The target is an AsnC family transcriptional regulator from Actinomycetota, possibly a single domain of it: MVEAFLLIQCDMGTGAAVTGEIRKVPGVVLAHYVTGPYDLVARVEAEDLGTLSKLVDEVQLVPGVTRTMTCPILKV

The starting binder is a nanobody, numbered sequentially along its chain: QVQLQESGGGLVQAGGSLRLSCVASGRISDDSYMVWFRQAPGKERKFVAAIMSAGISYAESVKGRFTISRDNAKNTVHLQMNSLKPEDTAVYYCHSYDRDIREQYWGKGTQVTVSS

Modelled complex:
């Protein structure tokens, strides 16, 4: 099990539709439209790093998404 | 395999209207993204409008002027472009992503030229 936060940027005015669509991607536990340098934050989980990579690709294909940053969760 | 074909491009004066169509040659699932992109000479391809499960999105630069719609019976997506500006000049590409089979489809593009 690999867990991460995704920081997501999207085109101005697309946030509501993008957020709704990202919530439908398998492995996305939650997603929220936020303030700050990124527009959305999602918490995701996957079986392994390969599955995580495919999940990130799926998020990047959501129309309106311009950039993602993957922040794996460290166990400390 | 699905093939996408755009039509309806052309030359139009600023303030005018055009209606683009994109016809798919095969089944496109209801979960597919149906998207218009455009690319001006020397620039990156840019998002214009999309129909997704969660709703319809527009790029800020076209909001209120462009309308995307889908004709489910004819496997067709339209882009109604009103109040056209010279900066709308670009090749317009139809794009679909089928989430069931994880396949992307691109049309060959249709040229839209808006003169002053």
């Amino acid at each position: 099990m690999v867990e991460a936060f995704l920081l997501i940027q999207c085109d101005m005015g697309t946030g509501a539709a993008v957020t709704g669509e990202i919530r439908k991607v398998p492995g996305v536990v939650l997603a929220h439209y936020v303030t700050g340098p990124y527009d959305l934050v999602a918490r995701v989980e996957a079986e392994d790093l390969g599955t995580l990579s495919k999940l990130v690709d799926e998020v990047q294909l959501v129309p309106g998404v311009t950039r993602t940053m993957t922040c794996p969760i460290l166990k400390v | 395999q699905v093939q996408l074909q755009e039509s309806g491009g052309g030359l139009v004066q600023a303030g005018g209207s055009l209606r683009l169509s994109c016809v798919a040659s095969g089944r496109i699932s209801d979960d597919s993204y149906m998207v218009w992109f455009r690319q001006a000479p020397g620039k990156e391809r840019k998002f214009v409008a999309a129909i997704m499960s969660a709703g319809i999105s527009y790029a800020e630069s076209v909001k209120g002027r462009f309308t995307i719609s889908r004709d489910n019976a004819k496997n067709t997506v339209h882009l109604q472009m009103n109040s056209l500006k010279p900066e709308d000049t670009a090749v317009y590409y139809c794009h679909s992503y089928d989430r069931d089979i994880r396949e992307q489809y691109w049309g060959k593009g249709t040229q839209v030229t808006v003169s002053s």

Every structure and every effect on binding described here is predicted by computer, and none is measured.

## Position 53

What happens with threonine in place of Ser53, in the binder's CDR2 loop?

The candidate ranks far worse than the start. Ser53 hydrogen-bonds through its backbone to target Glu21 and rests against target Lys24. Threonine adds only a methyl group, yet no reliable pose emerges, and the old contacts do not explain why.

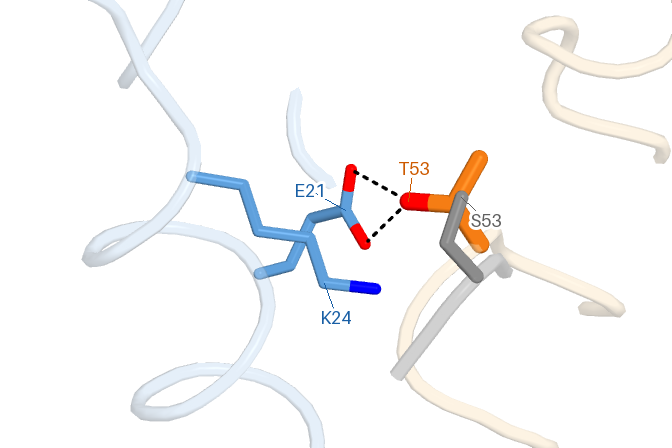
Threonine (orange) in place of Ser53 (gray), with target Glu21 and Lys24 in blue. Throughout, dashed lines are the polar contacts of just the one model drawn; the discussion ignores those that don't recur across predictions.

## An amide at 33

How does glutamine fare in place of Tyr33, in CDR1?

It ranks much worse. Tyr33 lies against target Glu21, Leu61, Val62 and Pro63, a largely nonpolar patch. With glutamine the binder cannot be placed confidently, perhaps because a flexible amide covers that patch poorly.

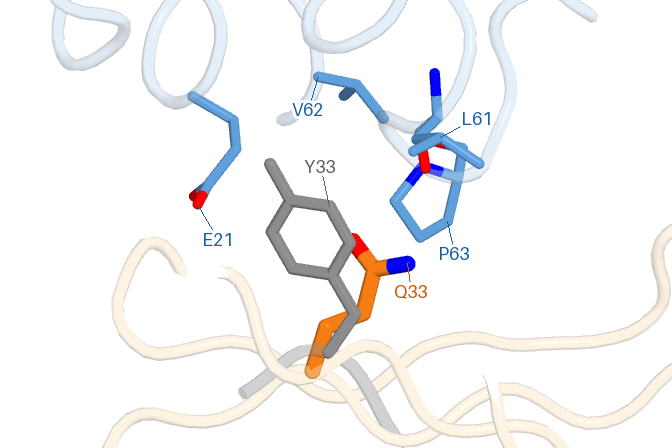
Glutamine in place of Tyr33, overlaid on the earlier pose beside target Glu21, Leu61, Val62 and Pro63.

## Positions 33 and 54

What about leucine in place of Tyr33, with histidine in place of CDR2's Ala54?

This pair ranks far worse, with no dependable pose. Leucine is nonpolar but lacks tyrosine's flat ring, while histidine may crowd the spot where Ala54 meets target Gly20 and Glu21. Either could be responsible.

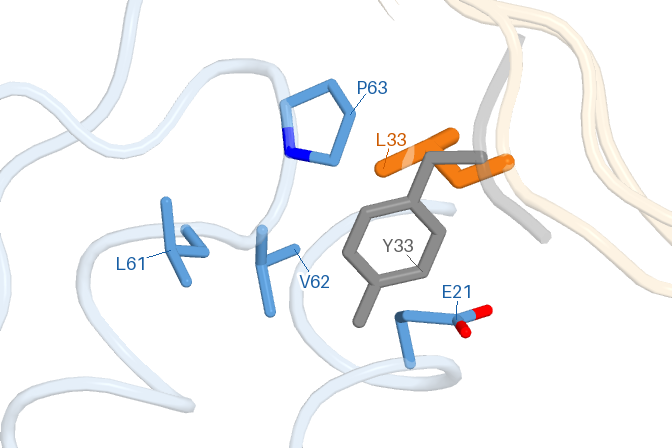
Leucine in place of Tyr33, overlaid on the earlier pose beside target Glu21, Leu61, Val62 and Pro63.

## A ring at 52

Does CDR2 benefit from phenylalanine in place of Met52?

No, the ranking is much worse. Methionine fits against target Ala17, Glu21 and Pro63. A rigid ring may not follow that surface as a flexible chain can, though the resulting pose is too uncertain to tell.

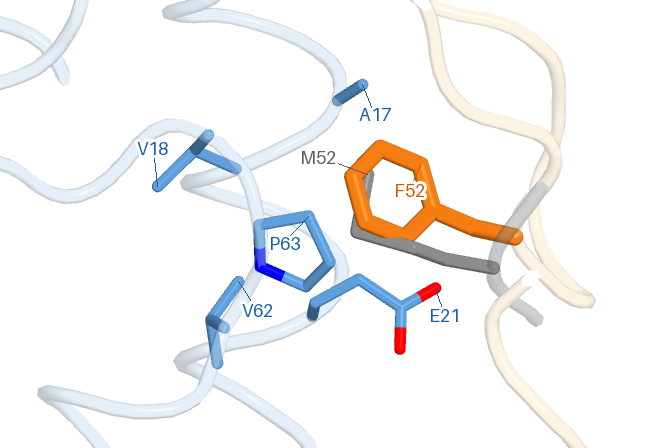
Phenylalanine in place of Met52, near target Ala17, Glu21 and Pro63.

## The hydroxyl at 33

What does phenylalanine do in place of Tyr33?

It ranks worse. The ring still meets the same four target residues, but elsewhere binder Lys63 loses its hydrogen bond and contact with target Gly13. Tyrosine's hydroxyl seems to matter, although the local contacts do not show how.

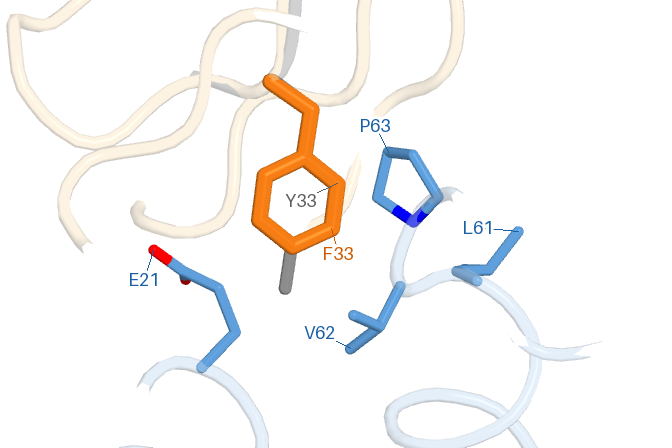
Phenylalanine in place of Tyr33, beside target Glu21, Leu61, Val62 and Pro63.

## Position 31

What comes of asparagine in place of Asp31, in CDR1?

The candidate ranks better and becomes the running best. Neither residue touches the target steadily, but binder Tyr33 gains a hydrogen bond to target Glu21. Removing a negative charge may help indirectly, by settling the loop or easing its approach to the target's acidic groups.

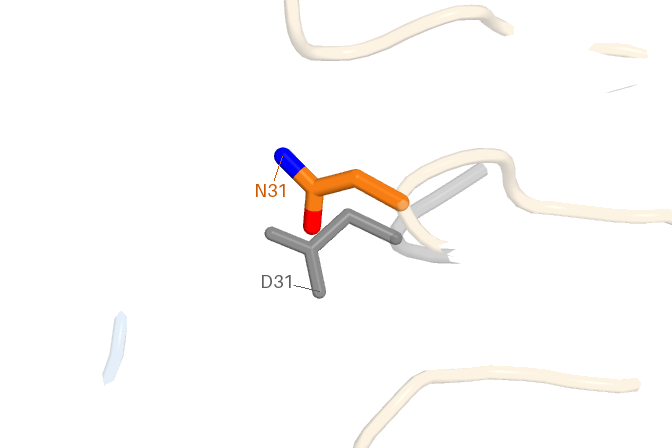
Asparagine in place of Asp31, with no target residue close enough to draw.

## Positions 57 and 99

How do tyrosines fare in place of CDR2's Ser57 and CDR3's Arg99?

They rank worse than the running best. Ser57 only grazes target Thr14 and Ala17, whereas Tyr57 settles against the latter. Tyr99 hydrogen-bonds to target Glu21 and meets target Lys24 and Val25, but arginine's salt bridges to target Glu21 and Glu58 disappear. Binder Tyr33 also trades its hydrogen bond with target Glu21 for one to the backbone of target Leu61. The gains apparently fall short of the losses.

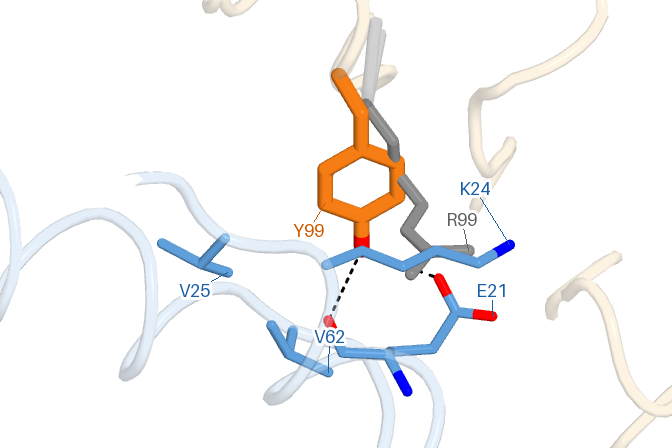
Tyrosine in place of Arg99, with the old binder overlaid on the new pose, near target Glu21, Lys24 and Val25.

## Positions 99 and 104

What if tyrosine in place of Arg99 comes with glutamate in place of Gln104, also in CDR3?

The result ranks far worse and has no reliable pose. Gln104 lies against target Leu61. Removing arginine and adding an acid makes the loop more negative, which plausibly suits target Glu21 and Glu58 poorly.

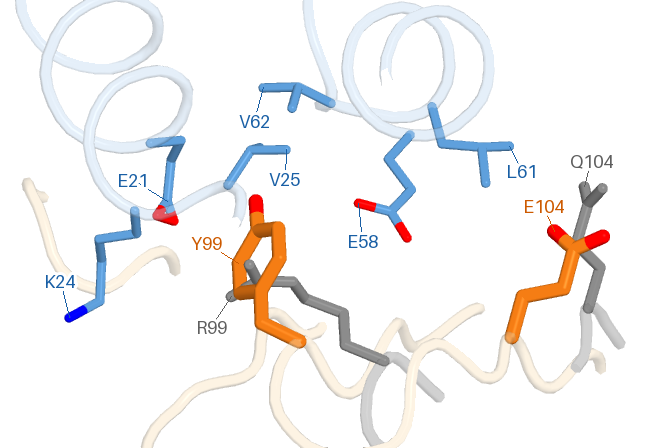
Tyrosine in place of Arg99 and glutamate in place of Gln104, near target Glu21, Glu58 and Leu61.

## Positions 57 and 59

How does CDR2 take methionine in place of Ser57 and tryptophan in place of Ala59?

The candidate ranks worse. Met57 reaches target Thr14, Ala17, Val18 and Pro63, while Trp59, like alanine, only brushes target Met12. Binder Lys46 gains a salt bridge to target Asp11, but binder Ser53, Ala54 and Lys63 each lose an interaction, so the added bulk may shift the fit.

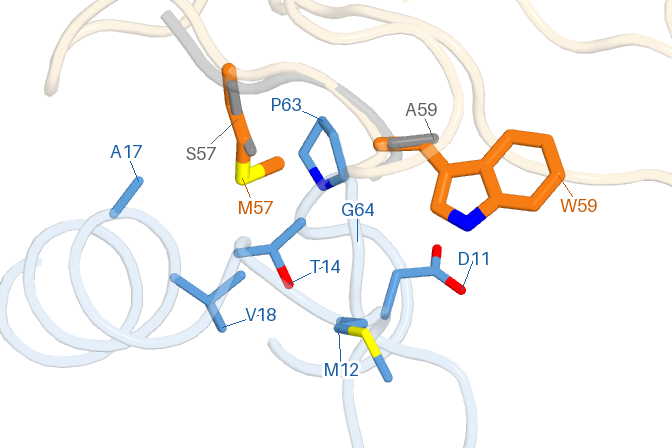
Methionine in place of Ser57 and tryptophan in place of Ala59, near target Met12, Thr14, Ala17 and Pro63.

## Positions 57 and 58

What follows from histidine in place of Ser57 and valine in place of neighboring Tyr58?

The ranking is worse. His57 sits against target Thr14 and Ala17, but Val58 loses tyrosine's faint contact with target Met12 and Thr14. Binder Ala54 no longer nestles against target Gly20 and Glu21, which may offset the gain.

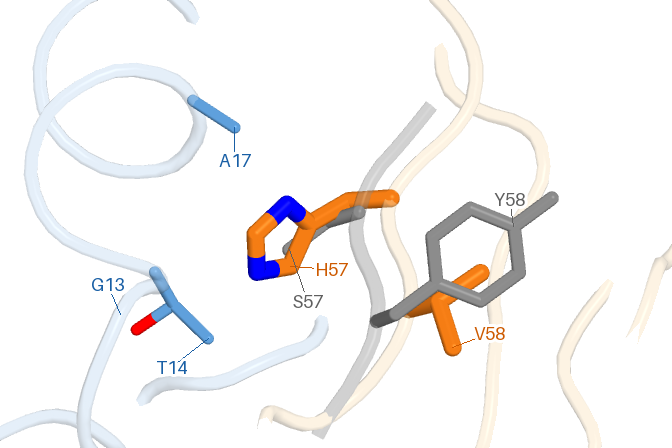
Histidine in place of Ser57 and valine in place of Tyr58, near target Gly13, Thr14 and Ala17.

## A branched chain at 52

Can leucine serve in place of Met52?

It ranks worse, despite touching the same target residues, Ala17, Glu21 and Pro63. Binder Ser53 gains hydrogen bonds but loses its close fit against target Lys24. These contacts give no clear explanation, though unbranched methionine may simply fit more comfortably.

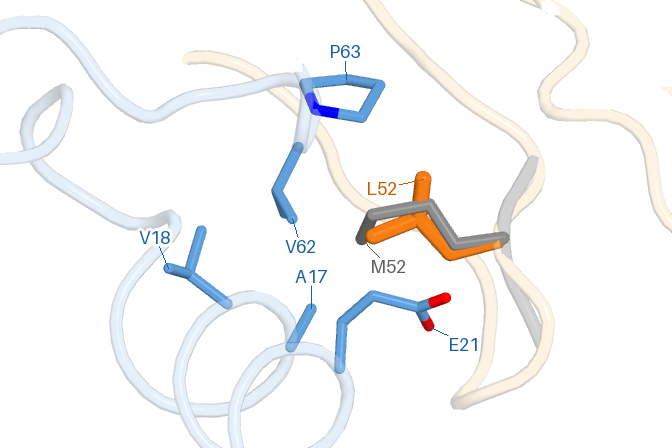
Leucine in place of Met52, near target Ala17, Glu21 and Pro63.

## Positions 31 and 104

What happens with aspartate back in place of Asn31 and glutamate in place of Gln104?

This candidate ranks much worse, and its pose is unresolved. It undoes the earlier improvement and puts a charge where glutamine meets target Leu61. Two extra negative charges may be unwelcome near the target's glutamates.

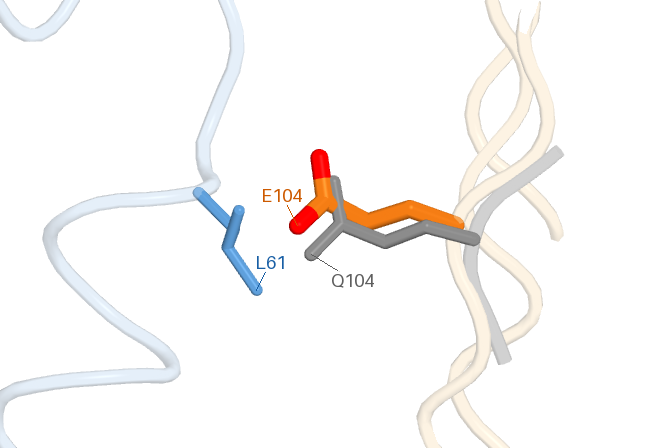
Glutamate in place of Gln104, beside target Leu61.

## Positions 33 and 52

How does phenylalanine in place of Tyr33 combine with valine in place of Met52?

Together they rank far worse, with no trustworthy pose. Phenylalanine cannot make tyrosine's hydrogen bond to target Glu21, and valine is probably too short to span target Ala17, Glu21 and Pro63.

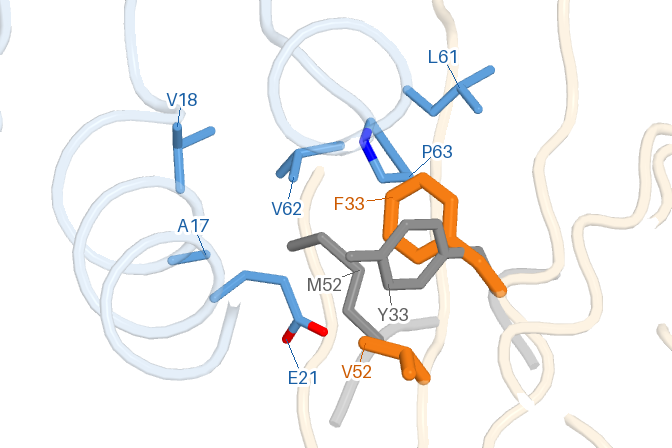
Phenylalanine in place of Tyr33 and valine in place of Met52, overlaid on the earlier pose near target Ala17, Glu21 and Pro63.

## Positions 53 and 59

What about threonine in place of Ser53 together with phenylalanine in place of Ala59?

The pair ranks better, and both substitutions join Asn31 in the running best. Thr53 keeps serine's contacts and adds a hydrogen bond to target Glu21. Phe59 lies against target Asp11 and Met12, where alanine hardly reaches the latter. Threonine alone ranks far worse in the starting design, so its effect seems to depend on Phe59, Asn31 or both.

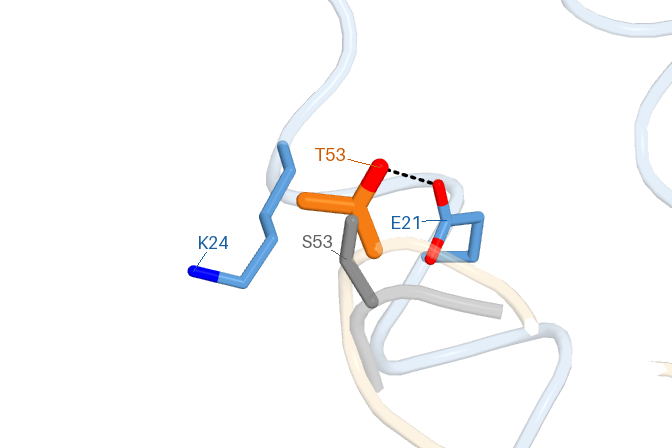
Threonine in place of Ser53, beside target Glu21 and Lys24.

## Branched chains at 57 and 59

Where do leucine in place of Ser57 and isoleucine in place of Phe59 lead?

They rank far worse than the new running best. Leu57 touches target Thr14, but Ile59 loses the ring's contacts with target Asp11 and Met12. Binder Val35 and Phe47 lose contacts too, suggesting a wider disturbance.

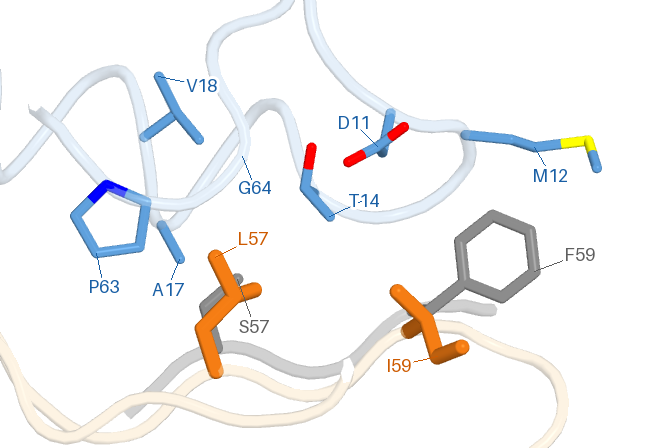
Leucine in place of Ser57 and isoleucine in place of Phe59, near target Asp11, Met12 and Thr14.

## Positions 58 and 97

How does the binder fare with glutamine in place of Tyr58 and phenylalanine in place of CDR3's Tyr97?

It ranks much worse and cannot be positioned reliably. Tyr97 hydrogen-bonds to target Glu58 and leans on target Leu61, while Tyr58 only skims the target. The missing hydrogen bond is a plausible cause, but Tyr58 could also support its own loop.

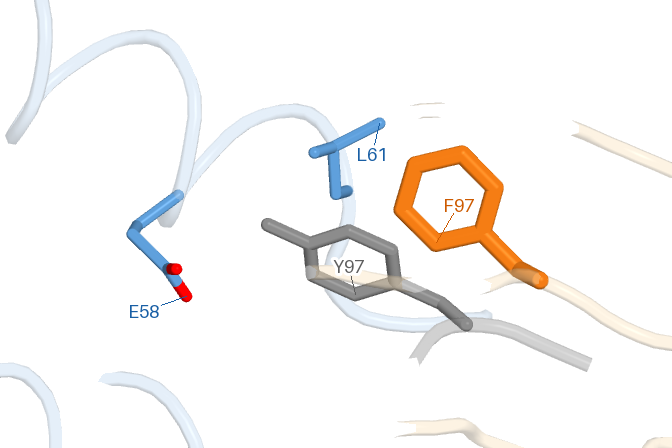
Phenylalanine in place of Tyr97, beside target Glu58 and Leu61.

## The charge at 99

What does glutamine do in place of Arg99?

It ranks worse. The shorter, neutral side chain scarcely reaches target Glu21 and Glu58, and both salt bridges vanish. As a lone substitution, it suggests that arginine's charge and reach matter here.

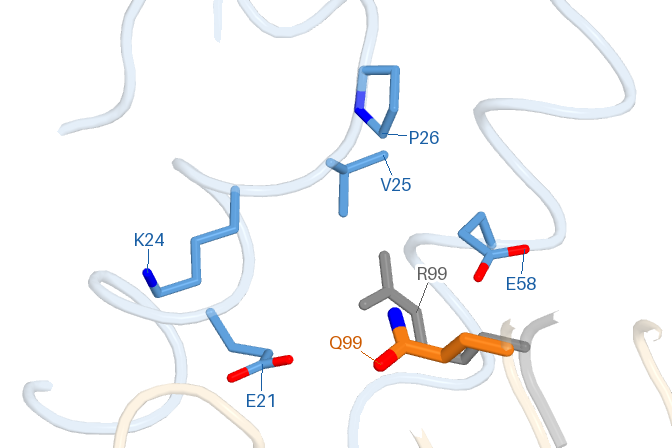
Glutamine in place of Arg99, near target Glu21 and Glu58.

## Positions 54 and 57

What results from leucine in place of Ala54 and arginine in place of Ser57?

The ranking is far worse, and no convincing pose appears. Ala54 sits close against target Gly20, Glu21 and Lys24, perhaps leaving little room for leucine, although the long, charged arginine could equally interfere.

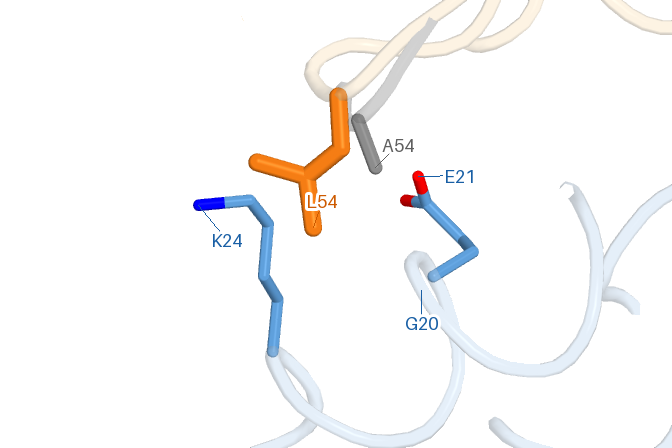
Leucine in place of Ala54, overlaid on the earlier pose beside target Gly20, Glu21 and Lys24.

## Positions 52 and 97

How do lysine in place of Met52 and leucine in place of Tyr97 fare?

They rank much worse, leaving the pose uncertain. Lysine would bring a charge against nonpolar target Ala17 and Pro63, and leucine cannot replace tyrosine's hydrogen bond to target Glu58. Either or both may contribute.

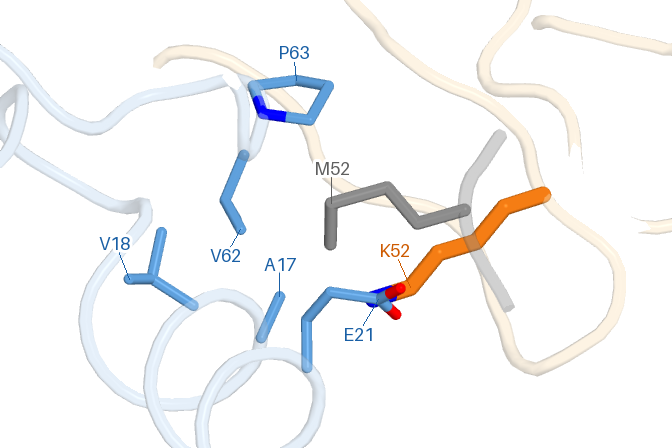
Lysine in place of Met52, overlaid on the earlier pose near target Ala17, Glu21 and Pro63.

## What the predictions favor

The overall best carries asparagine in place of Asp31, threonine in place of Ser53 and phenylalanine in place of Ala59. It ranks far better than the start, and its interface is predicted with moderate confidence.

Its sequence is: QVQLQESGGGLVQAGGSLRLSCVASGRISDNSYMVWFRQAPGKERKFVAAIMTAGISYFESVKGRFTISRDNAKNTVHLQMNSLKPEDTAVYYCHSYDRDIREQYWGKGTQVTVSS

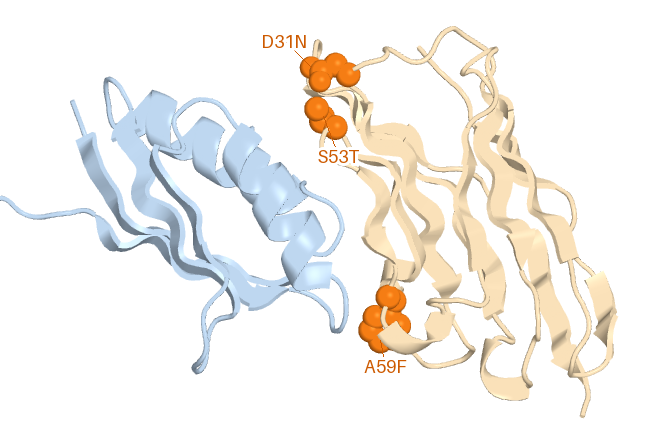
The whole final complex, with the target pale blue, the binder pale orange and the side chains that differ from the start as orange spheres.

What, then, does this target want from a binder?

The predictions favor nonpolar cover over target Leu61, Val62 and Pro63, with polar partners for target Glu21 and Glu58. On the binder, that means tyrosines at 33 and 97, each offering a ring and a hydroxyl, flexible methionine at 52, and long, positive arginine at 99 to bridge both glutamates. Small Ala54 and neutral Asn31 are favored too, as is Thr53 when accompanied by Phe59, whose ring meets target Asp11 and Met12.

The predictions disfavor the replacements tried for binder Tyr33, Met52 and Arg99. They also lean against added negative charge, larger residues at 54 or 57, and the loss of Tyr97, though that evidence comes mostly from paired substitutions. Extra contacts tend not to improve the ranking when established ones are lost in exchange.